Student: The target is a fibronectin type-III domain of human Contactin-1: PPGGLRIEDIRATSVALTWSRGSDNHSPISKYTIQTKTILSDDWKDAKTDPPIIEGNMEAARAVDLIPWMEYEFRVVATNTLGRGEPSIPSNRIKTDGA

The starting minibinder is: SLAAIIQRIKSLLARVRAAKTSAERRGYRGEKDDLVLLFYDGPDAVVAAQGGVPTPEQLRQYEEAKRLLLQIKAAINQ

Predicted complex (target, then binder):
């Protein structure tokens, strides 16, 4: 699974995320999906990102369309030709800025 | 209004805490999710009403609502 997930540049409706592919050398990664949840949510959901499609050679993206004033956690999931891998360890909880 | 949402949250929390079974508590998840959606809209309404900066009281009410919803989530999931 991806590792080293960090959150940077926290804004009201977006944050920057960076990660590393990890040491696992299985099938080539075709894409990444960012998942998120608020502290109020019971379930992880796919986050909208910029770029909207995170190609397998990328290790950064922005999560967008977030709610201001809200605590979020994030995780990243790699997908290869064999299927979806295990999610990363979730990020530290962050709070978006006010709008 | 955020105050009205808080009263609805307090009412739901009391009902969840009074529940006798896990099945009954989980039955409240839909109502919790509805209130969470109303709460998500709260920051935009507050920001719009204040020209983009909430008062300290509005922030306290926002945080209170969030805290209470978190208590409902924990109670439902115990």
């Amino acid at each position: 699974p991806p590792g080293g997930l960090r959150i940077e540049d926290i804004r009201a409706t977006s944050v920057a995320l960076t990660w590393s592919r990890g040491s696992d050398n299985h099938s080539p990664i075709s894409k990444y999906t960012i998942q998120t949840k608020t502290i109020l949510s019971d379930d992880w959901k796919d986050a909208k990102t910029d770029p909207p499609i995170i190609e397998g050679n990328m290790e950064a993206a922005r999560a967008v369309d977030l709610i201001p004033w809200m605590e979020y956690e994030f995780r990243v999931v790699a997908t290869n030709t064999l299927g979806r891998g295990e999610p990363s360890i979730p990020s530290n909880r962050i709070k978006t800025d006010g709008a | 209004s955020l105050a009205a949402i808080i009263q609805r949250i307090k009412s739901l929390l009391a009902r969840v805490r009074a529940a006798k079974t896990s099945a009954e508590r989980r039955g409240y998840r839909g109502e919790k999710d509805d209130l969470v959606l109303l709460f998500y809209d709260g920051p935009d309404a507050v920001v719009a009403a204040q020209g983009g900066v909430p008062t300290p009281e509005q922030l306290r009410q926002y945080e209170e609502a969030k805290r209470l919803l978190l208590q409902i989530k924990a109670a439902i999931n115990q």

All structures and binding outcomes here are predictions, with no experimental measurements behind them.

The first candidate carries Y62→F and L70→T in the binder's helix 3. What happens?

Tutor: Y62 lies against target W69 and hydrogen-bonds to the backbone of P68 and W69, while L70 touches target I39 and L40. Predicted affinity rises, and this becomes the parent sequence. F62 keeps the W69 contact without the hydrogen bonds, and T70 only grazes its neighbours. Binder P43 gains contact with target I67 and P68, and binder V46 with W69. The added nonpolar contact may outweigh the losses, but neither mutation can be credited alone.

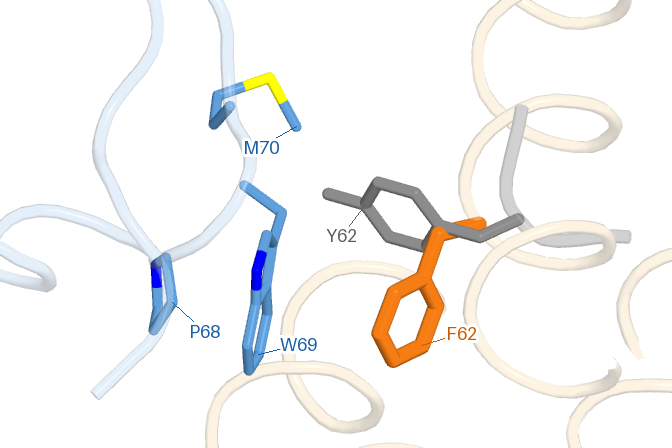
Y62→F near target P68, W69 and M70, with the old side chain gray, the new one orange and target residues blue. The close-ups each come from a single predicted structure, whose polar contacts are dashed; the description keeps to bonds found in a majority of the models.

Student: What about D44→A in helix 2?

Tutor: D44 only brushes target I67 and P68. The mutation is predicted to be very harmful, so the parent sequence stays. The candidate cannot be placed reliably on the target, which those faint contacts do not explain.

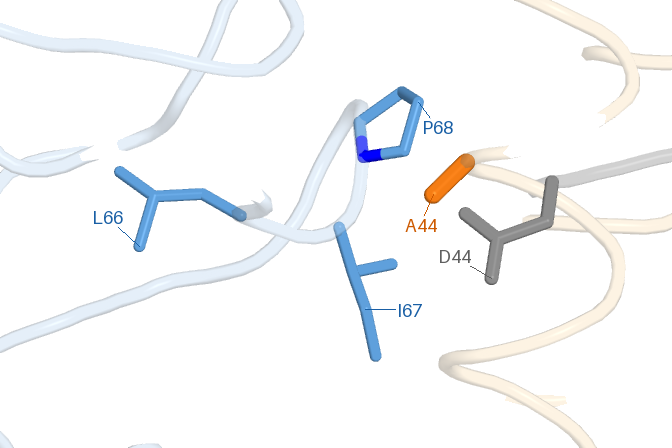
D44→A beside target L66, I67 and P68.

Student: And T70→V, back in helix 3?

Tutor: T70 sits just within reach of target I39 and L40. Predicted affinity is about unchanged, and threonine stays. Valine rests against I39, as suits a nonpolar side chain, but that contact seems to add little.

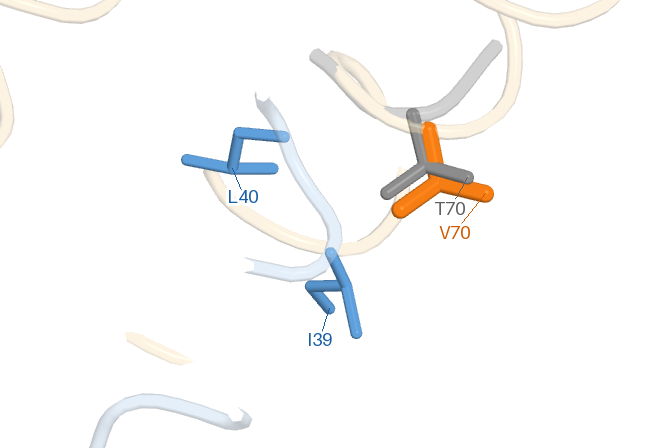
T70→V beside target I39 and L40.

Student: What does P43→F do?

Tutor: P43, in helix 2, touches target I67, P68 and W69. Predicted affinity rises sharply, making this the new parent sequence. F43 contacts only W69, but the binder shifts: its L37 reaches target I67, and its Y40 reaches target L40 and W69. Binder F39 leaves target L40 and M70, and Y40 loses a hydrogen bond to target T38. An aromatic ring suits a tryptophan neighbour, and removing proline may also let the helix settle into a better fit.

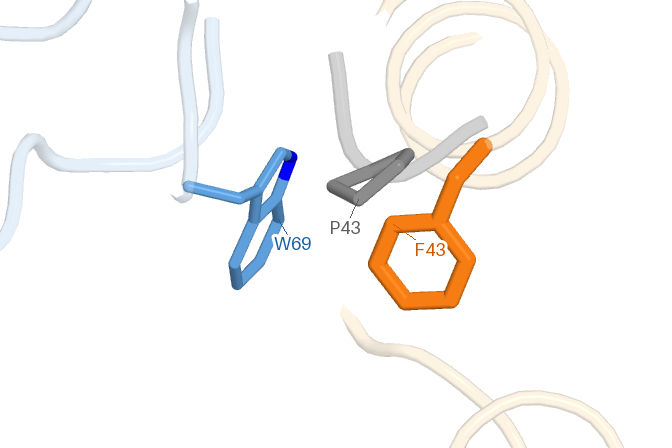
P43→F beside target W69, with the old binder laid onto the new pose.

Student: How does D44→W fare on this parent sequence?

Tutor: In the shifted pose, D44 nestles against target P68, W69 and A99, hydrogen-bonding to W69 and the backbone of A99. The mutation is predicted to be harmless, though it is not kept. W44 covers those same residues plus G98, and bonds to the backbone of P68. Its broad surface may compensate for the lost aspartate bonds, suggesting that a negative charge is not essential here.

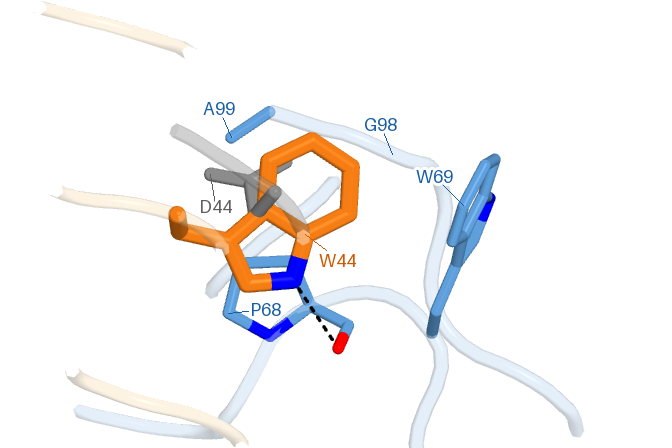
D44→W among target P68, W69, G98 and A99.

Student: And D44→R at the same position?

Tutor: This replaces the same aspartate, with its bonds to target W69 and A99. Predicted affinity falls steeply, and D44 stays. No dependable binding arrangement emerges. Size alone is an unlikely cause, since tryptophan fits, so the positive charge or flexibility of arginine may be responsible.

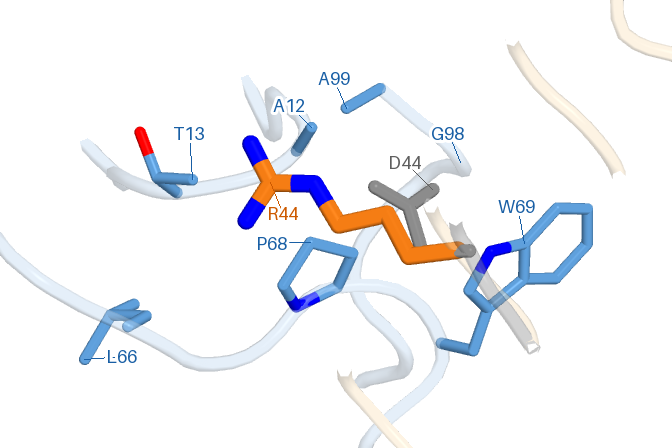
D44→R laid onto the earlier design's pose, near target residues including P68, W69, G98 and A99.

Student: The next candidate pairs L37→N with K73→E. What do those positions do?

Tutor: L37 in helix 2 touches target I67. K73 in helix 3 lies along target L40 and hydrogen-bonds to the backbone of I39 and S41. Together the mutations are predicted to be very harmful, and both are dropped. Neither new residue holds a steady contact, the pose moves, and binder R29 and K32 lose their salt bridges to target D42. Glutamate cannot donate hydrogen bonds to backbone carbonyls as lysine does, and asparagine is a poor partner for isoleucine, so either could contribute.

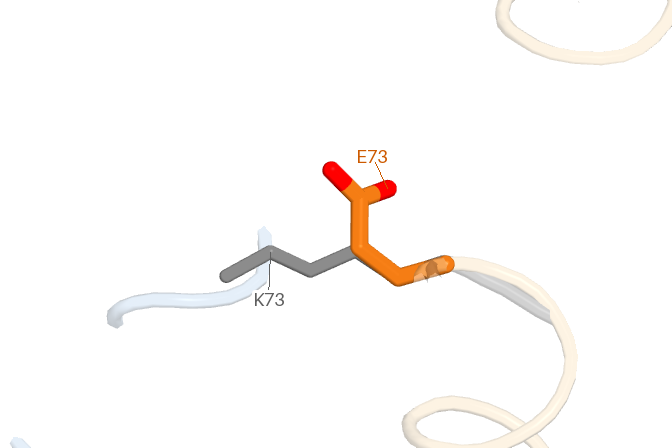
K73→E with the old binder laid onto the new pose and no target residue close enough to draw.

Student: What about V36→F with D44→V, both in helix 2?

Tutor: V36 leans on target L40, while D44 engages target P68, W69 and A99. There is a large fall in predicted affinity, so the parent sequence stands. The candidate's position on the target is uncertain. Phenylalanine may crowd L40, and valine's side chain cannot make hydrogen bonds, but the two effects cannot be separated.

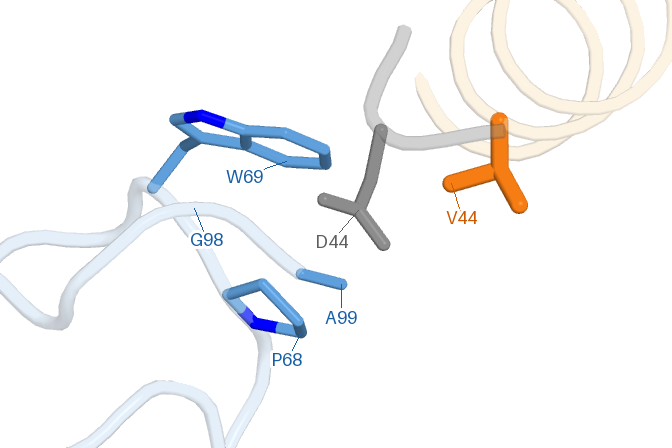
D44→V near target P68, W69, G98 and A99.

Student: And Y40→T together with V47→E, on that same helix?

Tutor: Binder Y40 spans target L40, I67, W69 and M70, and V47 touches W69. Predicted affinity falls a long way, and neither is kept. T40 reaches only I67, while E47 skims target P68, W69 and A99. The binder shifts, and its D44 loses the bond to W69. Shrinking the central ring probably removes important packing, although a charge at position 47 may also cost something.

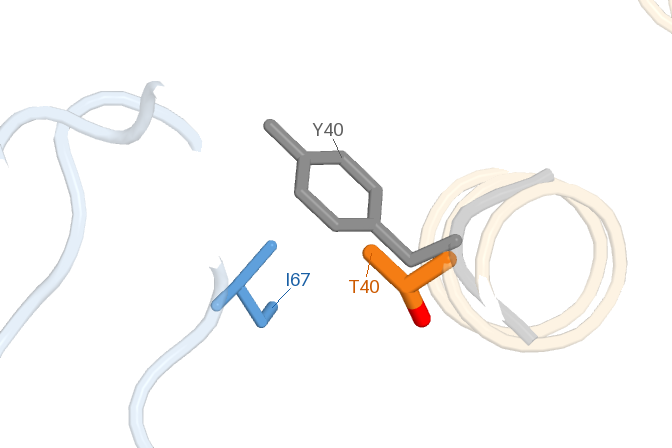
Y40→T beside target I67, with the old binder laid onto the new pose.

Student: What happens with K66→N alone?

Tutor: K66 in helix 3 rests against target I39 and forms a salt bridge with target E71. This mutation is predicted to be highly harmful, so lysine stays. N66 has no lasting contact with the target. It probably lacks both the length to reach I39 and the charge to attract E71.

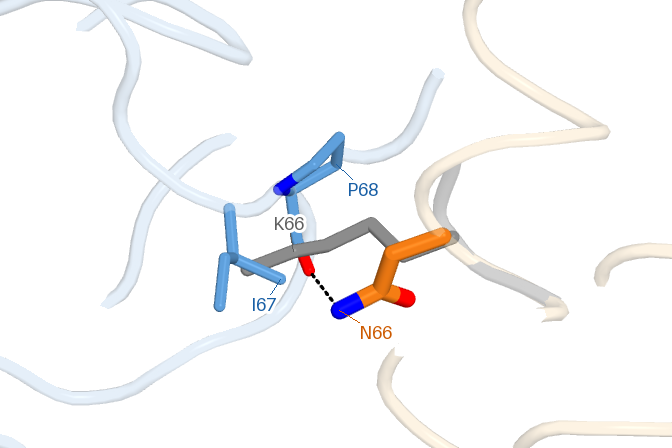
K66→N with target I67 and P68, the old binder laid onto the new pose.

Student: How about K32→V and L37→H in helix 2?

Tutor: K32 hydrogen-bonds to the backbone of target L40 and pairs with target D42, while L37 contacts target I67. Predicted affinity drops heavily, and the candidate is set aside. With no trustworthy pose, there are no new contacts to read. Valine cannot reproduce lysine's polar interactions, and histidine is more polar than leucine, so either mutation might be to blame.

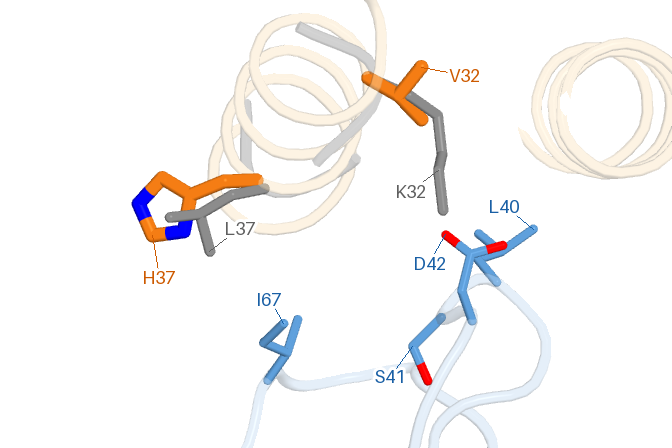
K32→V and L37→H laid onto the earlier design's pose, near target L40, S41, D42 and I67.

Student: What comes of D41→Y with T70→L?

Tutor: D41 in helix 2 makes only glancing contact with target I67 and P68, as T70 in helix 3 does with target L40. The pair is predicted to be helpful, and both enter the parent sequence. Y41 now sits against I67 and P68, and the restored L70 against L40. Binder D33 is also no longer close to the like-charged target D42. Both larger side chains plausibly bury more nonpolar surface, though their separate shares are unknown.

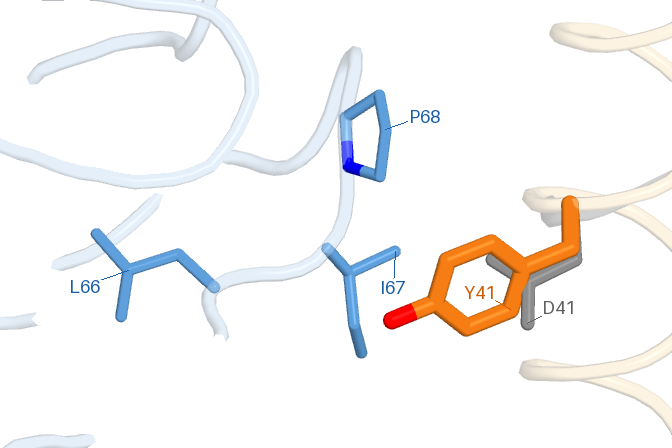
D41→Y beside target L66, I67 and P68.

Student: And Y41→R combined with F62→Y?

Tutor: Y41 covers target I67 and P68, and F62 meets target W69. Predicted affinity holds about level, so the parent sequence is retained. R41 hardly reaches its neighbours, while Y62 keeps the W69 contact, bonds to its backbone and touches target K95. A loss at one position may offset a gain at the other, or both may matter little.

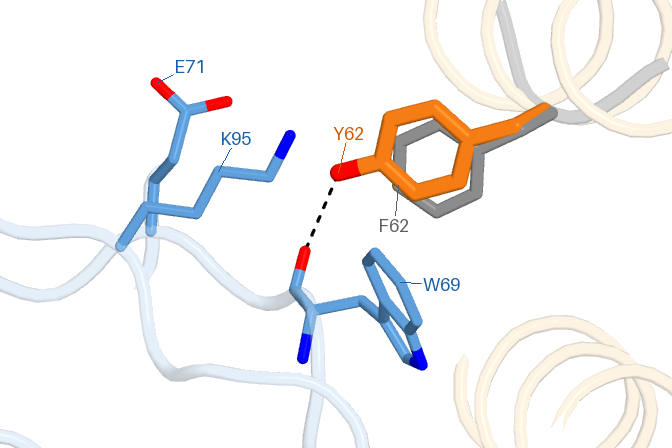
F62→Y near target W69, E71 and K95.

Student: What does D44→R do now that Y41 and L70 are present?

Tutor: D44 still touches target P68 and bonds to W69 and the A99 backbone. The mutation is predicted to be strongly harmful and is discarded. This time there is a pose to inspect: R44 keeps only the P68 contact, and binder D33 again lies near target D42. Arginine seems to give up the aspartate's interactions without supplying the replacements that tryptophan does.

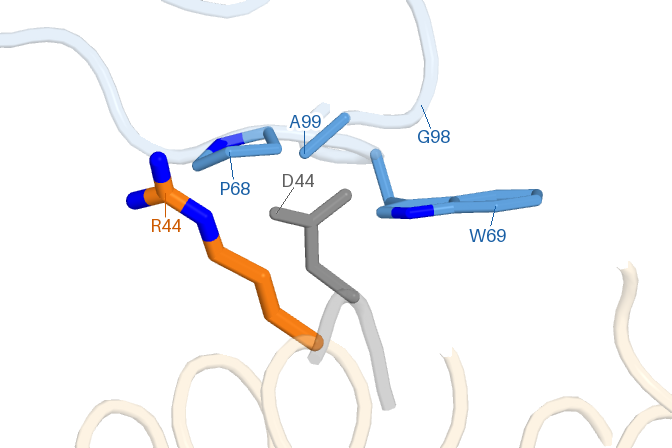
D44→R beside target P68, W69, G98 and A99.

Student: What about F43→Y with D44→E?

Tutor: F43 lies against target W69, and neighbouring D44 contacts target P68, W69 and A99. These mutations are predicted to be harmless, but bring no clear gain and are not carried forward. Y43 still meets W69, and E44 preserves the hydrogen bonds and the packing with P68 and A99. Binder P54 loses contact with W69. Keeping the aromatic ring and the acidic group probably preserves what matters.

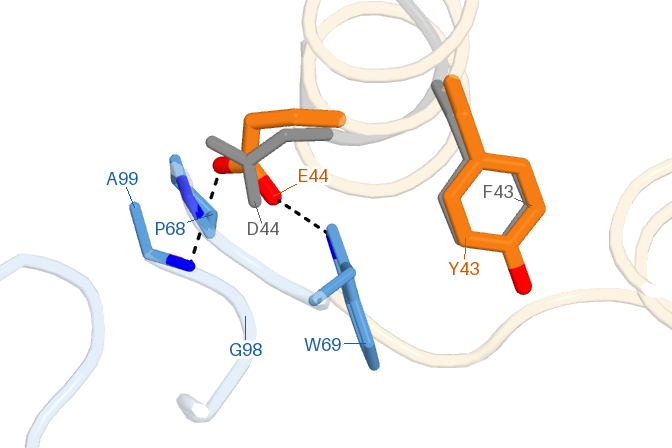
D44→E and F43→Y near target P68, W69, G98 and A99.

Student: And D44→K with L69→G?

Tutor: D44 has the same contacts with target P68, W69 and A99, and binder L69 in helix 3 touches target L40. Predicted affinity falls greatly, leaving the parent sequence in place. K44 retains only P68, G69 scarcely reaches L40, and binder R29 loses its salt bridge to target D42. Lysine may share arginine's problem, while glycine removes packing and may loosen the helix, so the cause cannot be pinned on one.

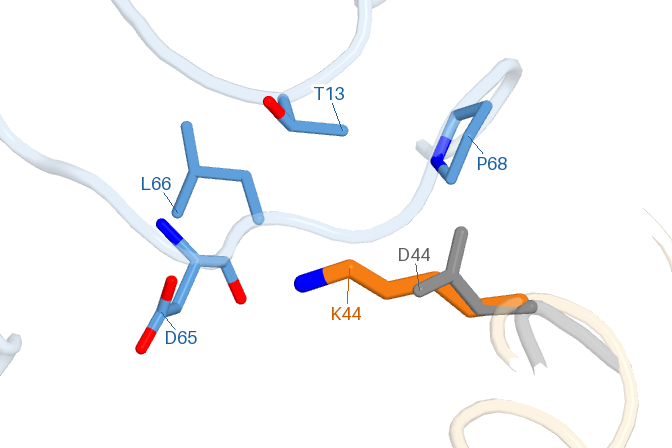
D44→K near target T13, D65, L66 and P68, with the old binder laid onto the new pose.

Student: Which design comes out best overall?

Tutor: The one carrying D41→Y, P43→F and Y62→F, with position 70 back at its original leucine. Its predicted affinity is far above that of the starting design, and its interface is modelled with confidence.

Its sequence is: SLAAIIQRIKSLLARVRAAKTSAERRGYRGEKDDLVLLFYYGFDAVVAAQGGVPTPEQLRQFEEAKRLLLQIKAAINQ

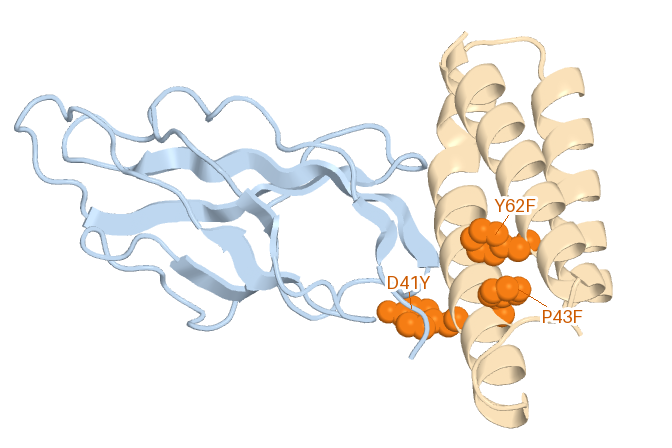
The final complex, with the target pale blue, the binder pale orange and side chains that differ from the start as orange spheres.

Student: So what does this target want from a binder?

Tutor: The predictions favor nonpolar cover over target L40, I67, P68, W69 and M70. Binder Y40 spans much of this patch, aromatic rings at 43 and 62 meet W69, and L37 and Y41 cover I67. Binder V36, L69 and L70 surround target L40. Phenylalanine in place of proline at 43 is the clearest single gain, while positions 41, 62 and 70 appear more forgiving.

Around that patch, they favor long, positive binder side chains: K66 for target E71, R29 and K32 for target D42, and K73 for the backbone of target I39 and S41. Of these, only K66 is tested alone. Binder position 44 suits a residue that both packs against the target's P68 and A99 and makes a hydrogen bond nearby, as aspartate, glutamate and tryptophan do.

The predictions argue against arginine at 44, alanine there in the earlier pose, and asparagine at 66. On the less direct evidence of paired mutations, they also discourage lysine or valine at 44, bulk at 36, polar residues at 37, a negative charge at 47, shrinking Y40 or L69, and giving up the lysines at 32 and 73.